Designing a minibinder against a CHRD domain-containing protein from Litoribacter

The starting design is an 80-residue minibinder that lays a strand and a helix against its target, a CHRD domain-containing protein from Litoribacter, or possibly one domain of it.

Target sequence: MKSLYPLSLLLALFIFSACETDDDPAPEQFEVSYDMVPVDDSGVSGTVTINNDLIRDIYITVQLQGTEAGRSYPLSINNASEHLDWPDVIELNPIDGEGRSETNVTQINGLQTSIEEWLSLDGLVLVHESQDSLQNHLSIGYLGSTDPNVPGGL

Starting binder: QETLIGVRELDDGRLERIYEIPGEDLAELEVTRTVRDGDDERTQTQRFSFDKNNPGALERILELVEKQDERRERRRRRRQ

Predicted starting complex, target first:
Amino acid sequence: MKSLYPLSLLLALFIFSACETDDDPAPEQFEVSYDMVPVDDSGVSGTVTINNDLIRDIYITVQLQGTEAGRSYPLSINNASEHLDWPDVIELNPIDGEGRSETNVTQINGLQTSIEEWLSLDGLVLVHESQDSLQNHLSIGYLGSTDPNVPGGL
Amino acid sequence: QETLIGVRELDDGRLERIYEIPGEDLAELEVTRTVRDGDDERTQTQRFSFDKNNPGALERILELVEKQDERRERRRRRRQ
């Protein structure tokens, strides 16, 4: 099977004409998630999620399995987006003792971001072994156009 | 609980699936890319949630996915 999109989903795109044009786009909720895969034999896997809410805040949430209970791990993004003028490394809140992190990324270093930019992000989400061992990664999320079959994703 | 309502398989191993939960406003586009490298086969999976009642939401997400593949192909050509 090559392609089967229901007609009702496509027809919903054409059903209405607006009586007035509104210059301000309505807030729209989007969410993207990626699997996080273990590095070597770490056993650390999970999900990274990027979403906005109705008040237009943007969050990155990581939930892992296989982490040591009560232990915290540094978390970061290596930005590989040639189409975004963002820092090379974006620090996120560390993974907590329950294997979770949530970071409000509405602004990066005082710069406003948009959900569209985050949805288009190319890069790696990296769970680090410790602050003293940042080069040792436990889990990686391959975002956007990065390729898990290429060392470094690029 | 989730219902598969659409499938598209593309060349190069990209598989698009659309899921919904009946009665909910949100649907999900799951994009799976499988790349073979000799004996190894690795998969990237991304899942987009979008509002079914927002005209153009799915179209914008599909455009983003197509641009991701264009960037991925450009990077592949650079490695050659």
């Amino acid at each position: 099977m090559k392609s089967l999109y229901p007609l009702s989903l496509l027809l919903a795109l054409f059903i209405f004409s607006a009586c007035e044009t509104d210059d301000d786009p309505a807030p729209e909720q989007f969410e993207v998630s990626y699997d996080m895969v273990p590095v070597d034999d770490s056993g650390v896997s999970g999900t990274v999620t990027i979403n906005n809410d109705l008040i237009r805040d943007i969050y990155i949430t990581v939930q892992l399995q296989g982490t040591e209970a009560g232990r915290s791990y540094p978390l970061s993004i290596n930005n590989a987006s040639e189409h975004l003028d963002w820092p090379d490394v974006i620090e996120l809140n560390p993974i907590d003792g329950e294997g979770r992190s949530e970071t409000n990324v509405t602004q990066i270093n005082g710069l406003q971001t948009s959900i569209e930019e985050w949805l288009s992000l190319d890069g790696l989400v990296l769970v680090h072994e410790s602050q003293d061992s940042l080069q040792n990664h436990l889990s990686i999320g391959y975002l956007g156009s990065t390729d898990p079959n290429v060392p470094g994703g690029l | 609980q989730e219902t598969l309502i659409g499938v598209r398989e593309l060349d190069d191993g990209r598989l698009e699936r659309i899921y919904e939960i009946p009665g909910e406003d949100l649907a999900e586009l799951e994009v799976t890319r499988t790349v073979r490298d000799g004996d190894d086969e690795r998969t990237q999976t991304q899942r987009f949630s979008f509002d079914k009642n927002n005209p153009g939401a799915l179209e914008r997400i599909l455009e983003l996915v197509e641009k991701q593949d264009e960037r991925r192909e450009r990077r592949r050509r650079r490695r050659q």

The binder's fourth strand pairs with the target's strand at Glu31 and Ser33. Its helix runs past target Phe30 and Leu119, then presents arginines to the acidic Glu82, Asp122 and Asp147. Every structure here, and every gain, loss or tie, is a computed estimate, not a measurement. Each candidate makes replacements in the baseline, the best binder so far.

Problem. Were the binder to carry p.Gln44Glu/p.Ile61Phe/p.Arg75Lys, how would it fare against the baseline?

Solution. Likely far worse. In the baseline, binder Gln44 hydrogen-bonds to the backbone of target Tyr142 and Gly144, binder Ile61 rests on target Phe30, and binder Arg75 reaches target Ala80, Asp122, Ser145 and Leu154. The candidate has no reliable placement, so no single replacement can be blamed.

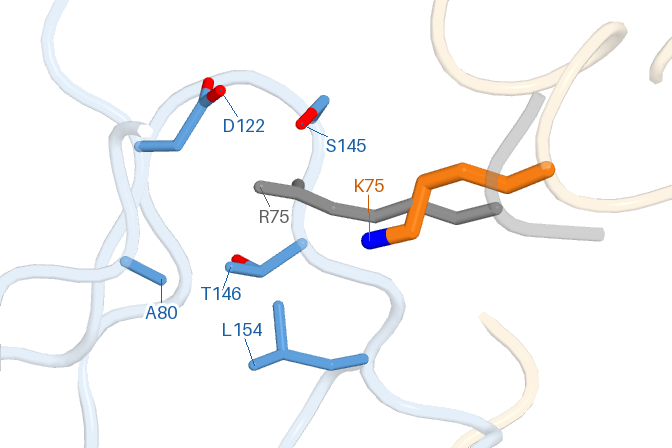
The p.Arg75Lys replacement overlaid on the baseline pose near target Ala80, Asp122 and Ser145, with the old side chain gray, the new one orange and target residues blue. Only one of the repeated predictions is pictured each time, with dashes for its possible hydrogen bonds; the description keeps to bonds found in a majority of the models.

Problem. Can you tell whether p.Arg75Gln improves or worsens binding?

Solution. It is predicted to worsen it. The shorter, neutral glutamine only grazes target Asp122 and Ser145, giving up arginine's salt bridge and hydrogen bonds. Binder Arg79 also stops packing against target Leu154. These losses alone do not establish the cause.

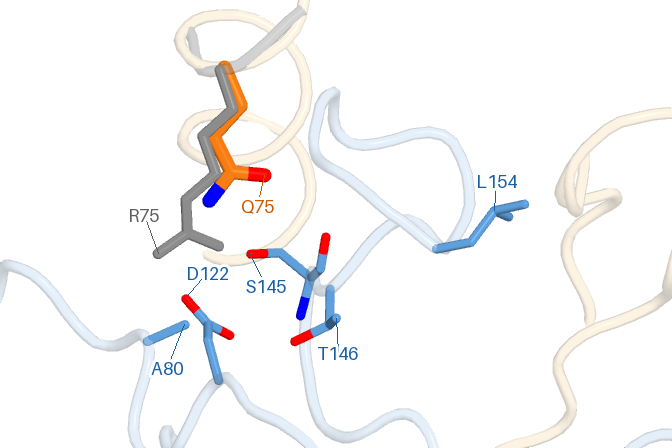
The p.Arg75Gln replacement with target Asp122, Ser145 and Leu154.

Problem. Is p.Gln44Glu/p.Arg47Phe/p.Arg72Tyr likely to harm binding?

Solution. Yes, likely very harmful, and no dependable pose emerges. Binder Arg47 and Arg72 had formed salt bridges with target Asp35 and Asp147, which aromatic rings cannot do. Glutamate at binder position 44 cannot donate hydrogen bonds to backbone carbonyls as glutamine can. It appears in both candidates lacking a pose, making it suspect, though it is never tested alone.

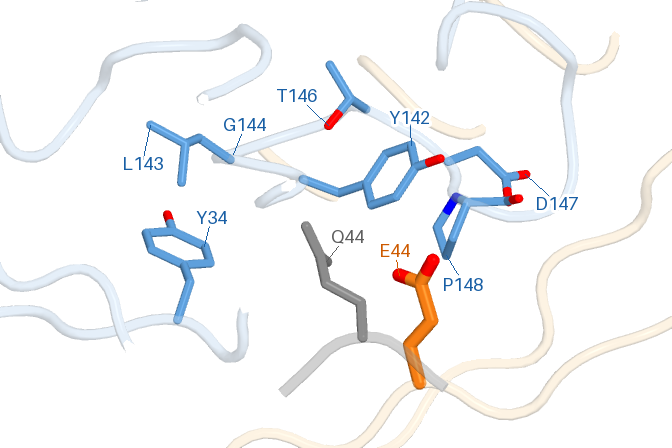
The p.Gln44Glu replacement overlaid on the baseline pose near target Tyr142, Gly144 and Pro148.

Problem. Will p.Ser49Lys let the binder engage the target more strongly?

Solution. Yes, more strongly, by prediction. Lysine keeps serine's backbone hydrogen bond to target Glu31, and adds packing and a salt bridge with that residue. A long, positive side chain plausibly suits this acidic neighbor. Binder Phe50 and Ala57 also settle onto target Phe30, while packing against target Ser3 and Tyr5 is lost. This candidate becomes the baseline.

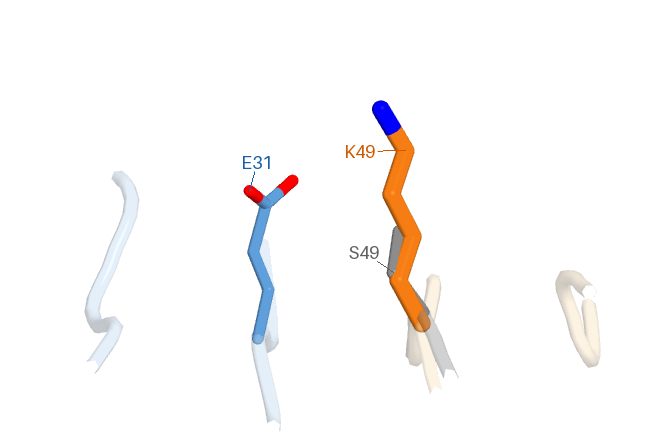
The p.Ser49Lys replacement with target Glu31.

Problem. How would a binder carrying p.Arg47Lys compare with the baseline?

Solution. Likely on par, so the baseline stands. Lysine preserves the strand's backbone hydrogen bond to target Ser33 but loses the salt bridge with target Asp35, suggesting that this bridge adds little.

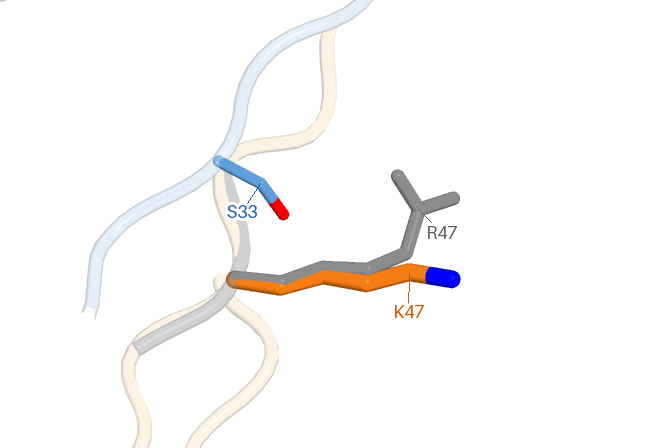
The p.Arg47Lys replacement with target Ser33, the old binder overlaid on the new pose.

Problem. Does p.Arg75Ala improve or worsen binding?

Solution. Neither; it looks neutral in the prediction. Alanine retains none of arginine's contacts with target Ala80, Asp122, Ser145 and Leu154, though binder Arg79 gains a salt bridge with target Asp147 that may compensate. Losing arginine's contacts therefore cannot by itself explain the glutamine result.

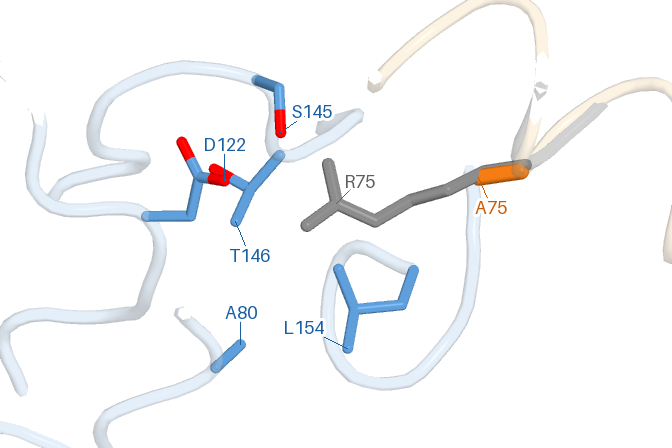
The p.Arg75Ala replacement with target Ala80, Asp122, Ser145 and Leu154.

Problem. Is p.Arg47Ile/p.Lys49Phe/p.Arg78Tyr likely to be harmful?

Solution. Yes, likely harmful. The backbone pairing survives, and the new phenylalanine still lies against target Glu31, but the salt bridges to target Asp35, Glu31 and Glu82 all disappear. Removing three positive charges opposite an acidic surface probably hurts, though their shares cannot be separated.

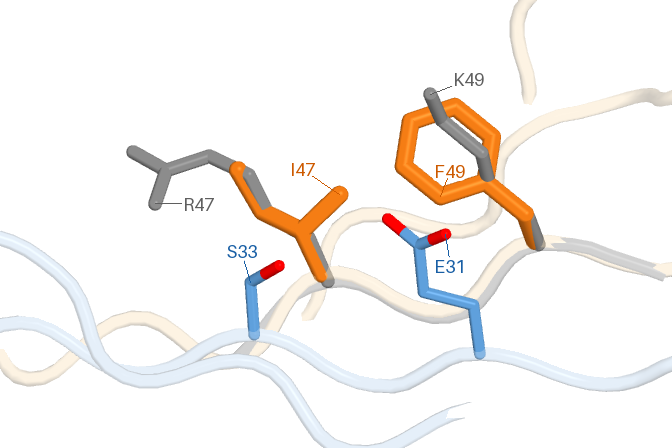
The p.Lys49Phe and p.Arg47Ile replacements with target Glu31 and Ser33, the old binder overlaid on the new pose.

Problem. Will p.Gln68Arg strengthen the binder's hold?

Solution. No, the predicted hold is much weaker. Glutamine on the binder's helix sits against target Gly144; arginine touches both Gly144 and Ser145 but finds no salt bridge. The contacts do not explain so large a drop, although a bulky charge may be hard to accommodate against this loop.

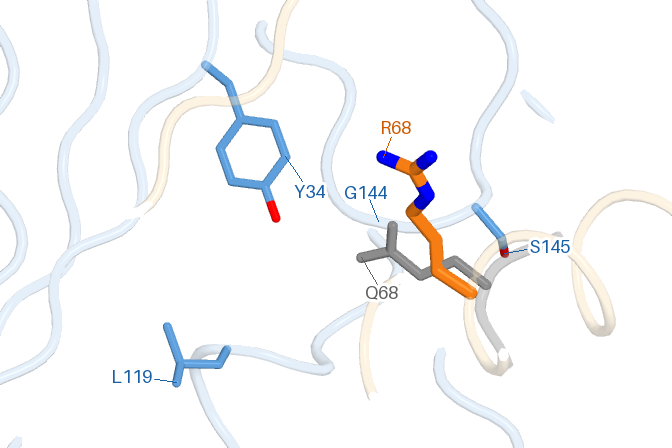
The p.Gln68Arg replacement with target Tyr34, Leu119, Gly144 and Ser145.

Problem. Were the binder to carry p.Gln46Lys/p.Phe48Leu/p.Arg71Leu, how would it fare?

Solution. Likely far worse, with no trustworthy pose. In the baseline, binder Gln46 hydrogen-bonds to target Tyr34, and binder Phe48 contacts target Val32 and Leu119. Binder Arg71 lies against target His83, hydrogen-bonds to the Ser120 backbone and pairs with Asp122. Leucine cannot supply those polar links, but any of the three replacements could contribute.

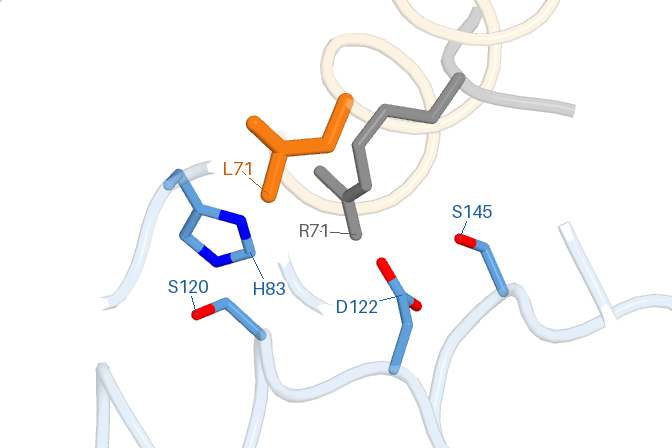
The p.Arg71Leu replacement with target His83, Ser120 and Asp122.

Problem. Can you tell whether p.Arg75Asn helps or hurts binding?

Solution. Neither; it is predicted to be neutral. Asparagine gives up arginine's polar network and only brushes target Ser145 and Leu154, while binder Arg74 picks up a salt bridge with target Glu82. As with alanine, a nearby arginine may make up the difference.

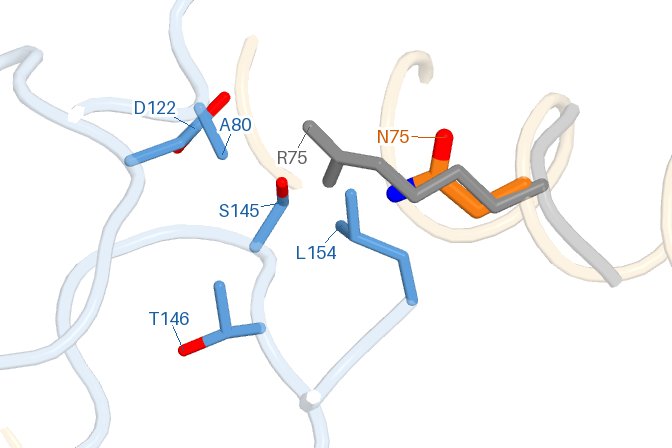
The p.Arg75Asn replacement with target Asp122, Ser145 and Leu154.

Problem. Is p.Asn54Asp likely to damage binding?

Solution. Yes, likely harmful. Asn54, in a binder loop, hydrogen-bonds to target Glu28. Aspartate has almost the same shape and still touches Glu28, but loses the hydrogen bond and puts two negative charges together. Repulsion is the probable cause.

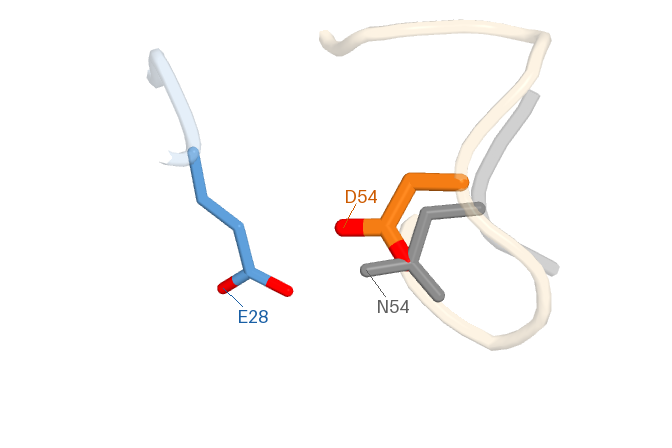
The p.Asn54Asp replacement with target Glu28.

Problem. Will p.Asp37Glu make the binder engage more strongly?

Solution. No, predicted binding is about as strong. Either acid on the binder's third strand only skims target Asn149, so the extra length appears to gain nothing.

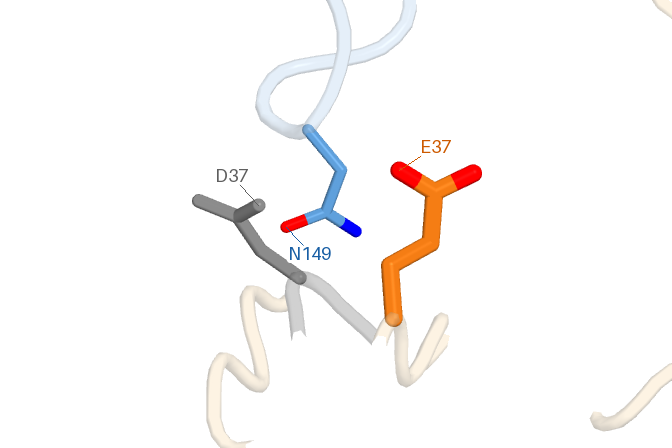
The p.Asp37Glu replacement with target Asn149, the old binder overlaid on the new pose.

Problem. With p.Lys49Arg, how would the binder compare with the baseline?

Solution. Likely on par, and lysine stays. Arginine keeps the backbone hydrogen bond and packing with target Glu31, but not the salt bridge. Length and positive charge may matter more here than one particular ion pair.

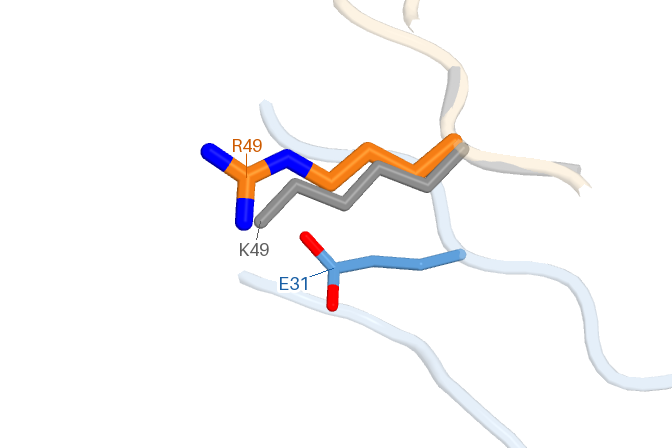
The p.Lys49Arg replacement with target Glu31.

Problem. Does p.Phe48Leu/p.Leu64Met/p.Arg75His improve or worsen binding?

Solution. It is predicted to worsen it. Binder position 48 loses target Leu119, and position 64 loses target Ser120. Histidine keeps target Ser145 and Leu154 but drops Ala80 and Asp122. Binder Phe50 and Ala57 also leave target Phe30. Looser packing may be responsible, but no replacement is isolated.

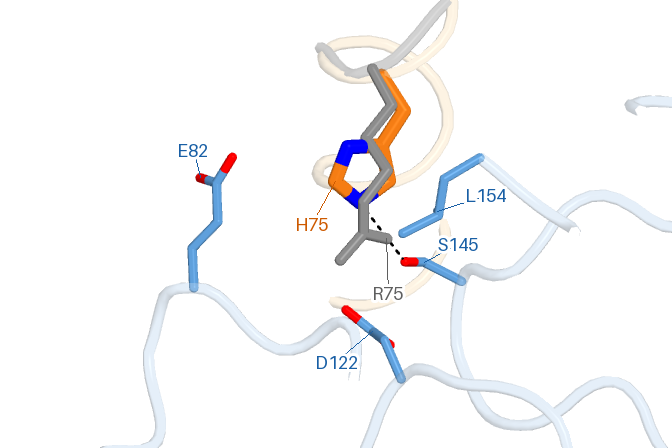
The p.Arg75His replacement with target Asp122, Ser145 and Leu154, the old binder overlaid on the new pose.

Problem. Is p.Phe48Leu alone likely to be harmful?

Solution. Yes, likely harmful. Leucine still touches target Val32 but no longer reaches Leu119. Binder Asn54, Ala57 and Leu64 also lose contacts with target Glu28, Phe30 and Ser120, respectively. A flat ring may fill this space better and steady its neighbors. This replacement could account for part of the decline in both earlier candidates carrying it.

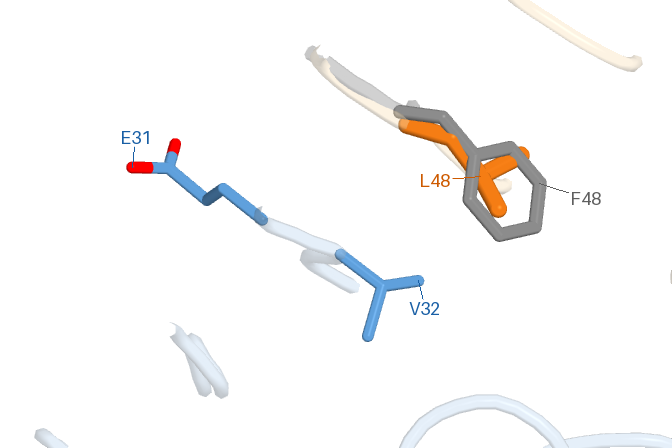
The p.Phe48Leu replacement with target Glu31 and Val32, the old binder overlaid on the new pose.

Problem. Will p.Val35Tyr let the binder engage the target more strongly?

Solution. Yes, the model favors stronger binding. Valine on the binder's third strand touches only target Asn149. Tyrosine lies against target Asp147 and Pro148, with a backbone hydrogen bond to Asn149, and binder Arg42 also gains packing on Pro148. The broad ring probably covers this loop better. This candidate becomes the baseline.

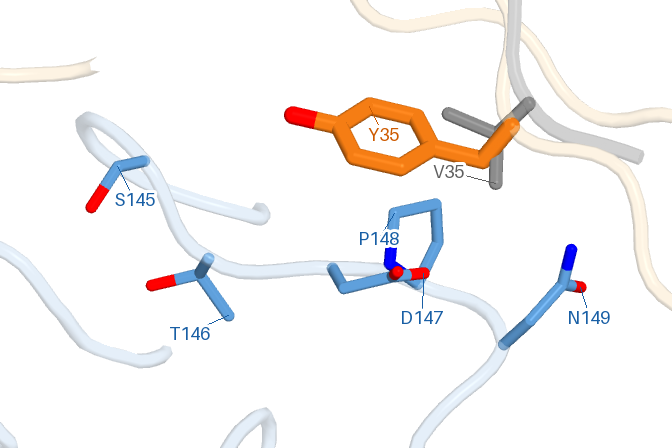
The p.Val35Tyr replacement with target Asp147, Pro148 and Asn149.

Problem. Were the binder to carry p.Leu15Ile/p.Phe50Tyr/p.Asp51Pro, how would it fare?

Solution. Likely better, and all three are carried forward. Binder position 15 makes no lasting target contact either way, and tyrosine keeps phenylalanine's packing on target Phe30. Aspartate only grazed target Gln29, whereas proline rests against Glu28 and Phe30. Binder Arg14 gains a salt bridge with target Asp147, though binder Asp12 comes near that same acid and binder Tyr35 shifts from it toward target Asn149. Trading a negative charge for packing near Glu28 is an appealing explanation, but the credit cannot be divided.

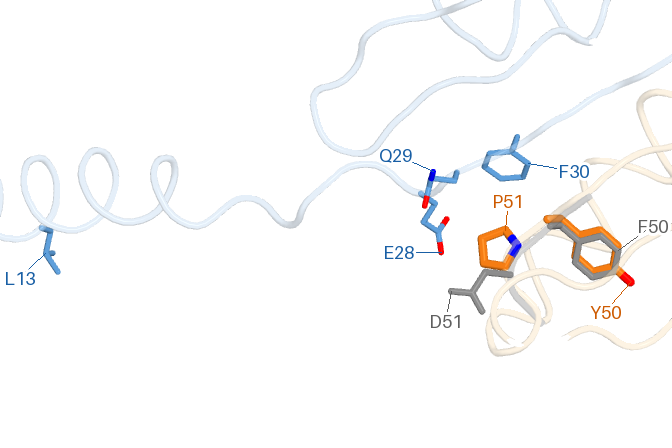
The p.Phe50Tyr and p.Asp51Pro replacements with target Glu28, Gln29 and Phe30.

Problem. Can you tell whether p.Thr45Gln/p.Phe48His/p.Leu64Gln improves or worsens binding?

Solution. Neither; the prediction looks neutral, and the baseline stands. Binder position 45 remains marginal, and histidine's ring touches target Val32 as phenylalanine's did. Binder Gln64 keeps leucine's packing on target Leu119 and Ser120 and adds hydrogen bonds to Glu116. Binder Gln46 loses its hydrogen bond to target Tyr34, and binder Arg47 its bridge to target Asp35, so gains and losses may cancel.

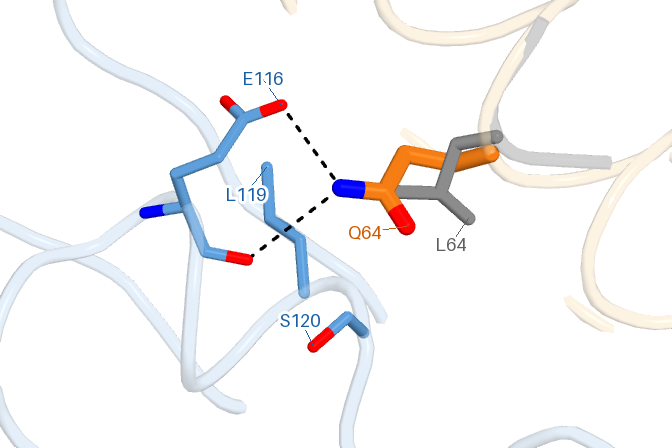
The p.Leu64Gln replacement with target Glu116, Leu119 and Ser120.

Problem. Is p.Phe48Met/p.Tyr50Gln/p.Arg75Pro likely to harm binding?

Solution. Yes, likely very harmful, and the pose shifts. Methionine still touches target Val32, and glutamine touches target Phe30 and hydrogen-bonds to Glu28, but two aromatic rings are gone. Proline keeps none of arginine's contacts and may distort the binder's helix. Binder Arg14 also loses its bridge to target Asp147. The individual effects remain unresolved.

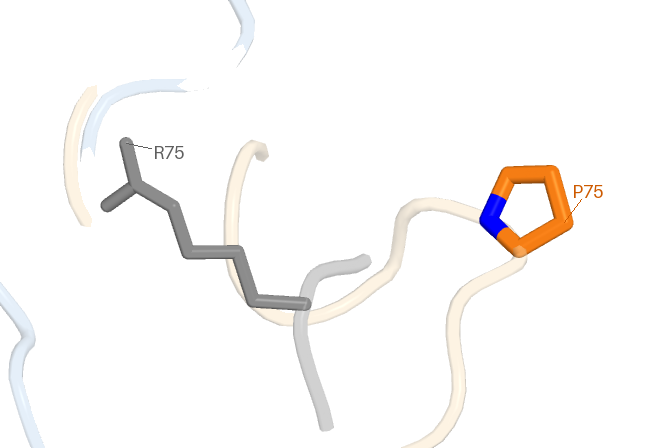
The p.Arg75Pro replacement, the old binder overlaid on the new pose, with no target residue near enough to draw.

The best design overall carries p.Leu15Ile/p.Val35Tyr/p.Ser49Lys/p.Phe50Tyr/p.Asp51Pro. It is predicted to bind far better than the starting design, with a confidently modelled interface.

Final binder: QETLIGVRELDDGRIERIYEIPGEDLAELEVTRTYRDGDDERTQTQRFKYPKNNPGALERILELVEKQDERRERRRRRRQ

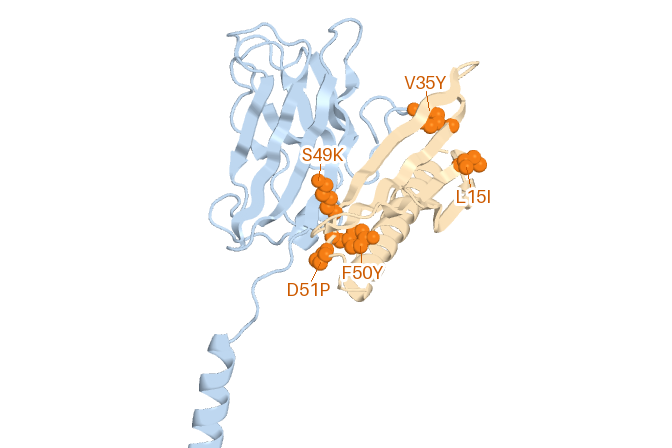
The whole final complex, with the target pale blue, the binder pale orange and side chains that differ from the start as orange spheres.

The predictions favor a binder that pairs its strand with target Glu31 and Ser33 and offers Glu31 a long, positive side chain from position 49. They favor a ring at binder position 48 against target Val32, tyrosine at 35 against the target's Asp147 to Asn149 loop, and a neutral hydrogen-bond donor at 54 beside target Glu28. Binder Tyr50, Pro51, Ala57 and Ile61 surround target Phe30, while binder Gln44, Gln46 and Arg71 meet target Pro148, Tyr34 and Asp122, although none of these is tested alone. Binder Arg75 is more forgiving than its contacts suggest, accepting alanine or asparagine, though not glutamine.

The predictions disfavor aspartate at binder position 54, leucine at 48, arginine at 68 and stripping several positive charges from the face that meets the target's acids. Glutamate at 44 and proline within the helix also deserve caution, though both appear only in combinations.